The target is an ArsR/SmtB family transcription factor from Actinomycetes, or possibly one domain of it. The binding site joins a basic stretch near its N-terminus to a largely hydrophobic patch formed by its middle and C-terminal helices. The binder is a 93-residue minibinder that meets this surface with helices 1 and 2.

Target sequence: MLGRARAGLLEALRSPATTTELARALGVTPSAVSQHLRVLREAGLAERERSGRHVVHGITALGTSLLA

Starting binder: SDLSEEDKRELEEIKRQLRELFPQKAEVFSAYIPRDPELVREIRLDLIQDTLDLYGFASGAKSREEKEEAKRKLEELKRKYEESKRRIKANAQ

Predicted complex (target, then binder):
């Protein structure tokens, strides 16, 4: 891992994705992704939405502004 | 957890201050056209990562010692943020 797991995950969230998709894209476990996502959500930088059987994660407006 | 109620309030205040840094960072990050965009991008990502790491640390703190460490880390992060602002401004067009 490159040492910027949470910041890298924030960048990946510009494209809405499931935990499994994010884990695959970042080359890490789904458990590690879930832990990072909790921090991002609590900090107001990520959000989640249940879409049928799946939870989809995305970036918030505040999160987007940090990457501009 | 061996946190007092006051310790818990201090940890929540630390998290509040960290959340407030994100809008401030966004303003600084957008204020300048960088001469070296890749360098400025690395500075921004380091700050975002450090801020989120401290948020996670504070959220998981279970002892007074961890709370005191979170306080020390917050002051270090504030100093790093001020230095990073200077570096971004110095890299401005």
């Amino acid at each position: 891992m490159l040492g910027r797991a949470r910041a890298g995950l924030l960048e990946a969230l510009r494209s809405p994705a499931t935990t499994t998709e994010l884990a695959r894209a970042l080359g890490v476990t789904p458990s590690a992704v879930s832990q990072h996502l909790r921090v991002l959500r609590e900090a107001g930088l990520a959000e989640r939405e249940r879409s049928g059987r799946h939870v989809v994660h995305g970036i918030t407006a505040l999160g987007t502004s940090l990457l501009a | 957890s061996d946190l007092s109620e006051e310790d818990k309030r201090e940890l929540e205040e630390i998290k509040r201050q960290l959340r407030e840094l994100f809008p401030q960072k966004a303003e600084v990050f957008s204020a300048y056209i960088p001469r070296d965009p890749e360098l400025v991008r690395e500075i921004r990502l380091d700050l975002i990562q450090d801020t989120l790491d401290l948020y996670g640390f504070a959220s998981g703190a279970k002892s007074r010692e961890e709370k005191e460490e979170a306080k020390r880390k917050l002051e270090e992060l504030k100093r790093k943020y001020e230095e990073s602002k200077r570096r971004i401004k110095a890299n401005a067009q």

All structures and changes in binding described here come from computation, and none has been measured. Each design is made from the running best and compared with it.

## Design 1: positions 22 and 55

Would F to L at position 22, with Y to F at position 55, count as affinity maturation? Yes, predicted affinity improves, and this becomes the running best.

On helix 1, the smaller L22 still rests against target L45, L62 and L66, though it lets go of A43. On helix 2, F55 gives up tyrosine's hydrogen bond to the backbone of target E42 but keeps the ring against target V39, E42 and A43. The hydroxyl seems dispensable, although neither swap can take the credit alone.

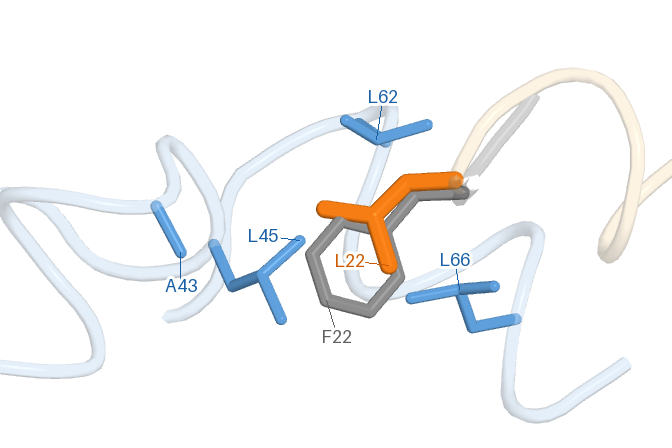
F to L at position 22 beside target A43, L45, L62 and L66, with the old side chain gray, the new one orange and target residues blue. Here and below, any dashes link polar atoms that lie close in one sampled model; the text follows the consensus of the predictions, so the two can differ.

## Design 2: positions 42, 44 and 48

Consider E to Q at position 42, R to F at position 44 and I to T at position 48. Do they raise, lower or preserve binding? They lower predicted binding sharply, and the running best stands.

Binder E42 forms a salt bridge with target R4, while binder R44 hydrogen-bonds to the backbone of target A68. Neither replacement holds a steady contact. The smaller, polar T48 only grazes target L66, where isoleucine sits against both A7 and L66. Any of these losses could contribute.

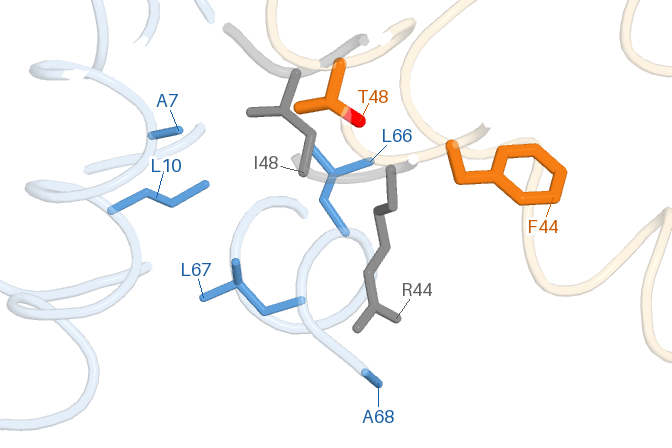
I to T at position 48 and R to F at position 44, near target A7, L66, L67 and A68.

## Design 3: positions 2, 19 and 25

What happens to binding with D to E at position 2, R to M at position 19 and K to M at position 25? It likely goes up, and all three swaps carry forward.

Binder M19 settles against target A43, which arginine only brushes in the previous design. A flexible, nonpolar side chain plausibly suits that small methyl group. Position 2 makes no steady contact either way, and position 25 still just skims target L66. Binder L22 actually loosens from target L62 and L66, so the contacts explain the gain only partly.

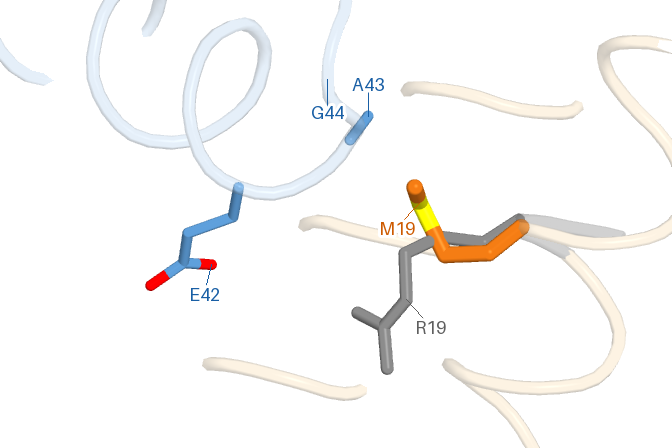
R to M at position 19, with target E42, A43 and G44.

## Design 4: positions 26 and 29

Can I order A to N at position 26 and F to E at position 29 without worrying about losing binding? No, binding is predicted to drop, so neither swap is kept.

Binder A26 and F29 both lie against target L66. N26 trades its packing for a hydrogen bond to the backbone of target S65, and E29 has no lasting contact. Polar groups are probably a poor cover for this leucine.

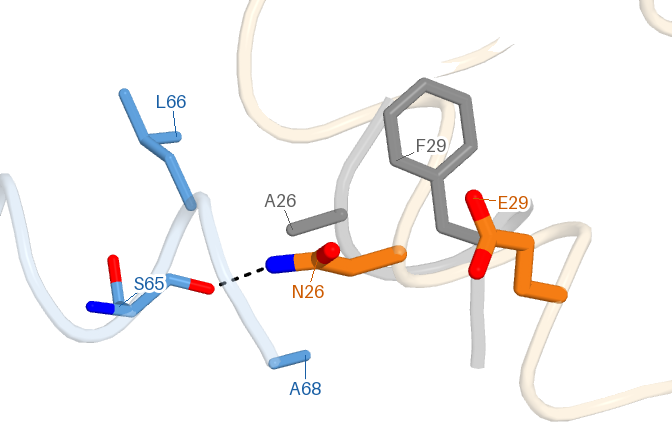
A to N at position 26 and F to E at position 29 near target S65, L66 and A68, with the old binder laid onto the new pose.

## Design 5: positions 29, 41 and 55

Would F to I at position 29, R to E at position 41 and F to T at position 55 mature affinity? No, they severely erode predicted affinity and are dropped.

Binder I29 is hydrophobic but fails to hold target L66. Reversing the charge at position 41 removes the salt bridge to target E11. Binder T55 keeps only target V39, leaving E42 and A43 uncovered. The damage may be spread across all three places.

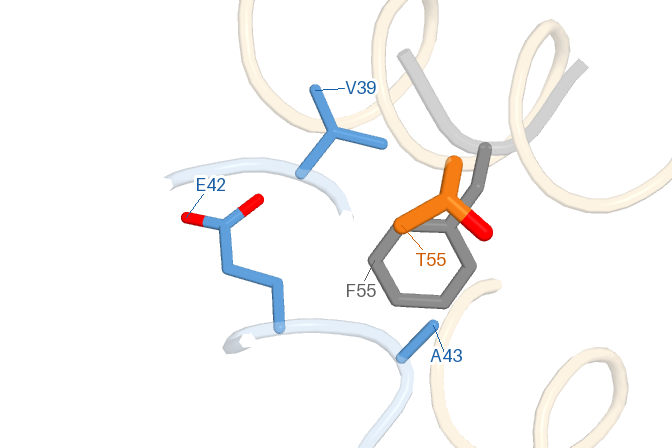
F to T at position 55, facing target V39, E42 and A43.

## Design 6: positions 29 and 55

Take F to W at position 29 with F to S at position 55. Is binding raised, lowered or preserved? The prediction is much lower, leaving the running best unchanged.

Binder W29 still contacts target L66, though binder A26 slips off it. Little S55 scarcely reaches target V39 and loses the rest of the ring's contacts. The missing bulk at 55 is the likelier cause, but tryptophan may contribute.

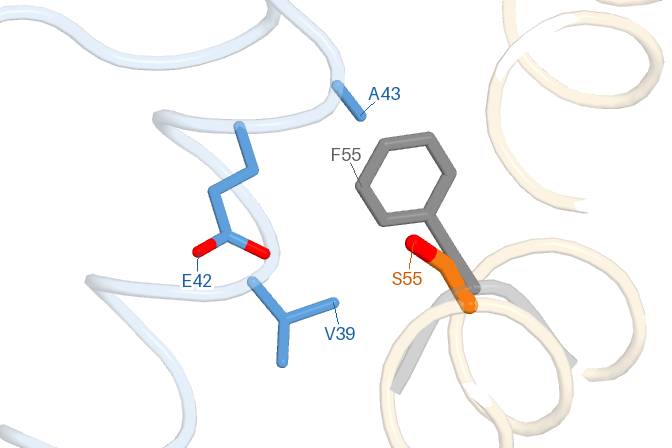
F to S at position 55, with target V39, E42 and A43.

## Design 7: positions 55, 56 and 93

What happens to binding in the design with F to L at position 55, G to D at position 56 and Q to R at position 93? It likely stays put, and so does the running best.

Binder L55 retains target E42 and A43 but releases V39. Binder D56 now touches that valine and forms a salt bridge with target R6, perhaps making up for the smaller neighbor. Position 93 has no steady target contact before or after.

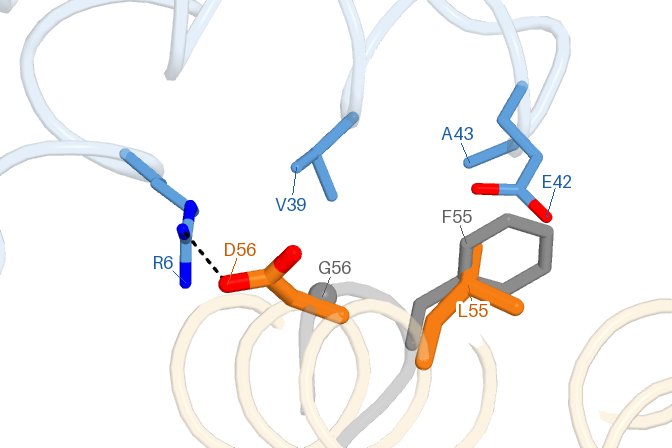
F to L at position 55 and G to D at position 56, beside target R6, V39, E42 and A43.

## Design 8: positions 46 and 48

Can I order D to E at position 46 and I to M at position 48 without risking binding? No, binding is expected to fall steeply, and both swaps are discarded.

Binder E46 keeps its charge yet loses the salt bridge to target R4. Binder M48 holds target A7 and L66 and adds L67. These contacts do not readily explain so large a fall, though methionine may fit less snugly than the branched isoleucine.

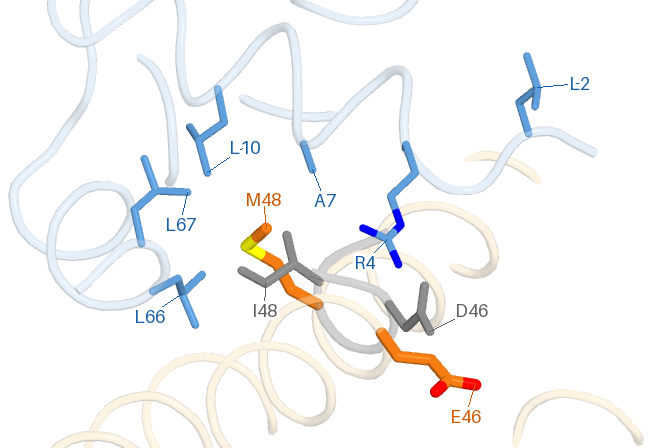
I to M at position 48 and D to E at position 46, with target R4, A7, L66 and L67.

## Design 9: positions 25 and 42

Would M to E at position 25 and E to Y at position 42 be affinity-maturing? No, predicted affinity is far worse, and the running best remains.

The modelled complex is too uncertain to show new contacts. Tyrosine cannot reproduce binder E42's salt bridge to target R4, and E25 would put a charge near target L66. Both are possible explanations only.

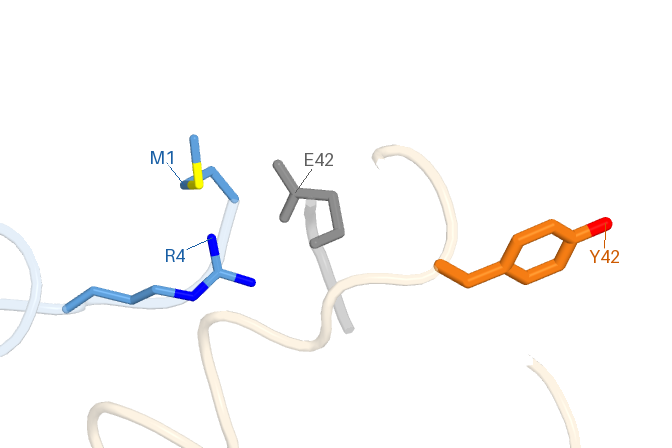
E to Y at position 42 near target M1 and R4, with the variant laid onto the earlier design's pose.

## Design 10: positions 49 and 53

Consider Q to E at position 49 and D to N at position 53. Do they raise, lower or preserve binding? They raise predicted binding, giving a new running best.

Binder Q49 already hydrogen-bonds to the backbone of target R6 and A7. E49 extends this to A5 and lies against R4 and R6. A carboxylate is well suited to the exposed backbone NH groups at the start of a helix, especially among arginines. Binder N53 replaces a salt bridge to target R6 with a hydrogen bond, and its share of the gain is unknown.

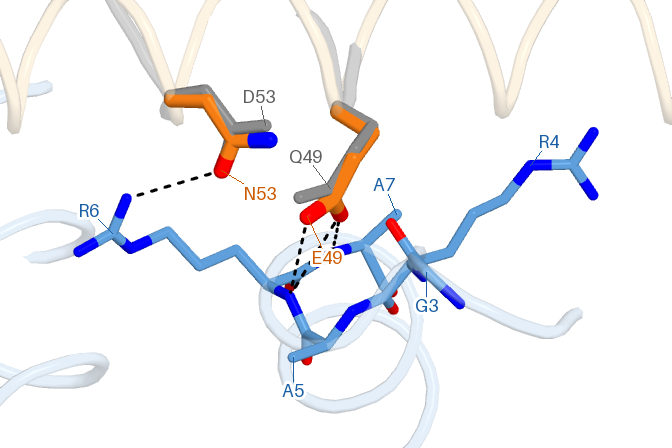
Q to E at position 49 and D to N at position 53, along target G3 through A7.

## Design 11: positions 42 and 56

What happens to binding with E to M at position 42 and G to E at position 56? It likely goes down a long way, so the swaps are left behind.

Binder E56 gains a salt bridge to target R6, a hydrogen bond to Q35 and packing on V39. However, binder M42 merely leans on target R4, without the former salt bridge or backbone hydrogen bond. Binder I48, F55 and S59 also lose contacts. This is the third large predicted loss involving binder E42, which suggests its acid matters, though it is never changed alone.

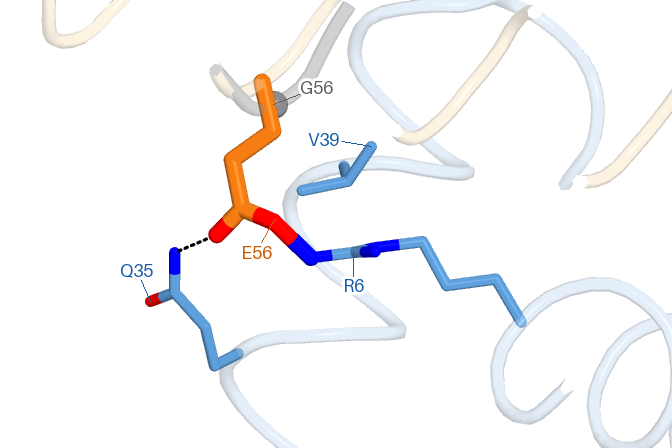
G to E at position 56, with target R6, Q35 and V39.

## Design 12: positions 22, 29 and 55

Is it safe for binding to order L to F at position 22, F to Y at position 29 and F to K at position 55? No, a large drop is predicted, and the running best holds.

Binder F22 regains firm contact with target A43, L45, L62 and L66, and Y29 stays on L66. Binder K55 forms a salt bridge with target E42 but abandons V39 and A43, while binder S59 loses its hydrogen bond to that same glutamate. A charge pair may be poor compensation for nonpolar cover here.

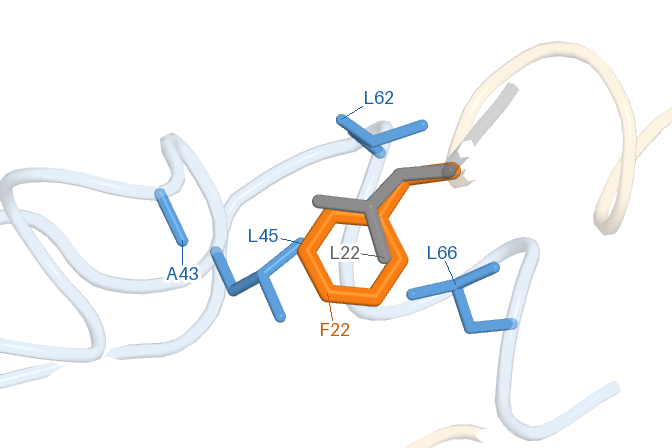
L to F at position 22, against target A43, L45, L62 and L66.

## Design 13: positions 49 and 59

Would E to Q at position 49 and S to D at position 59 mature affinity? No, they erode it in the prediction, and neither is retained.

Binder Q49 bonds to the backbone of target G3, R6 and A7 but no longer A5. Binder D59 finds a salt bridge with target R38, yet puts a negative charge beside target E42, where serine offers a hydrogen bond. Repulsion and the neutralized position 49 could both cost binding.

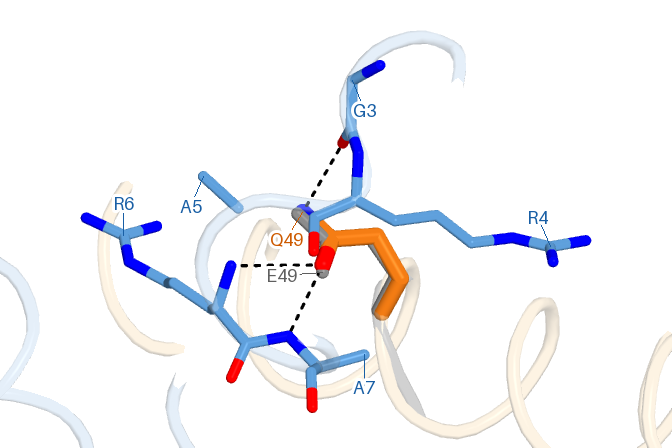
E to Q at position 49, beside target G3 through A7.

## Design 14: positions 41 and 46

Take R to H at position 41 with D to Q at position 46. Does binding rise, fall or hold? It is predicted to hold, and the running best is not replaced.

Binder H41 makes only glancing contact with target E11, while Q46 exchanges a salt bridge to target R4 for a hydrogen bond and packing. Neither salt bridge appears essential, which also cautions against blaming their loss alone for designs 5 and 8.

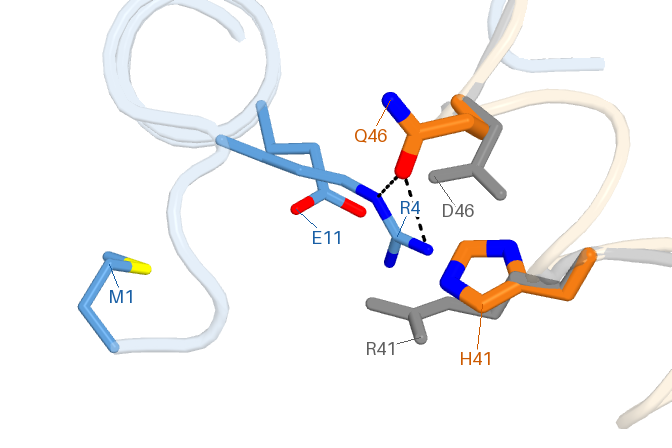
D to Q at position 46 and R to H at position 41, with target M1, R4 and E11.

## Design 15: positions 25 and 49

What happens to binding with M to A at position 25 and E to Q at position 49? It likely goes down heavily, and both swaps are rejected.

Binder Q49 again misses the backbone of target A5. Binder A25 loses methionine's light touch on target L66, while binder A26 and F29 come away from target S65 and L66, respectively. The fall exceeds that of design 13, hinting that M25 supports its neighbors' packing.

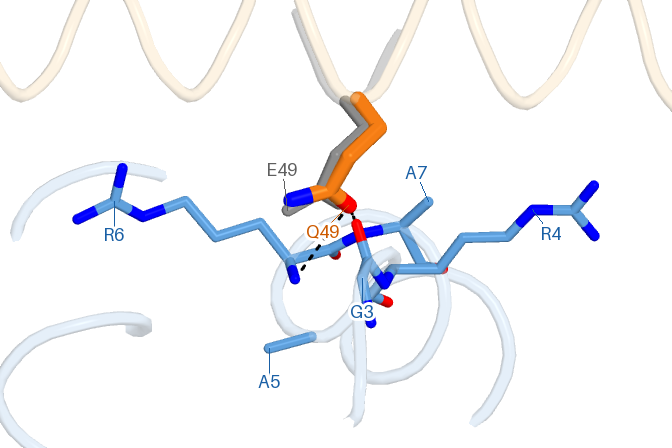
E to Q at position 49, with target G3, R4, A5, R6 and A7.

## Design 16: positions 52 and 55

Can I order L to D at position 52 and F to R at position 55 without fear of losing binding? No, predicted binding drops drastically, so the running best stays.

No reliable arrangement of the complex emerges. In the running best, binder L52 nestles against target R6, L40 and L45, with F55 covering the adjoining patch. Burying charges on this largely nonpolar surface would probably be costly.

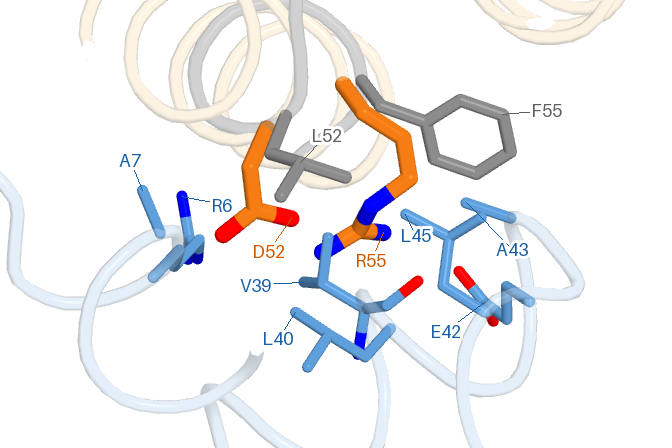
L to D at position 52 and F to R at position 55 near target R6, V39, L40, A43 and L45, with the variant laid onto the earlier design's pose.

## What the target wants

The best overall is design 10, which also carries the swaps from designs 1 and 3. It is predicted to bind far better than the start, with a confidently modelled interface.

Final binder: SELSEEDKRELEEIKRQLMELLPQMAEVFSAYIPRDPELVREIRLDLIEDTLNLFGFASGAKSREEKEEAKRKLEELKRKYEESKRRIKANAQ

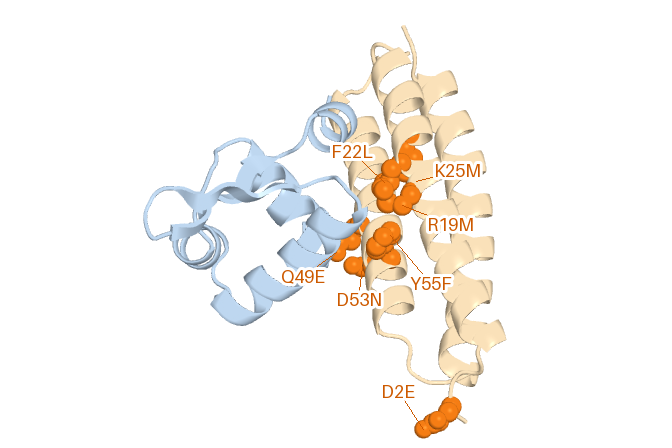
The whole final complex, with the target pale blue, the binder pale orange and side chains that differ from the start as orange spheres.

Because swaps come in groups, preferences at single positions are inferences. At the target's basic N-terminal stretch, the predictions favor glutamate at binder position 42 for target R4, and at position 49 for the backbone of target A5 to A7. Binder positions 46 and 53 can manage with neutral hydrogen-bonding side chains, and the salt bridge from position 41 looks optional.

Across the nonpolar surface, they favor binder I48 against target A7 and L66, L52 against target L40 and L45, and a large hydrophobic residue such as F55 over target V39 and A43. Helix 1 completes the cover with M19 on target A43 and with A26 and F29 on target L66, possibly supported by M25.

The predictions argue against removing the acid at binder position 42 or 49, putting small polar or charged residues at 55, bringing charges onto the target's leucines, or placing an acid beside target E42. A new salt bridge is not expected to rescue a design that gives up these features.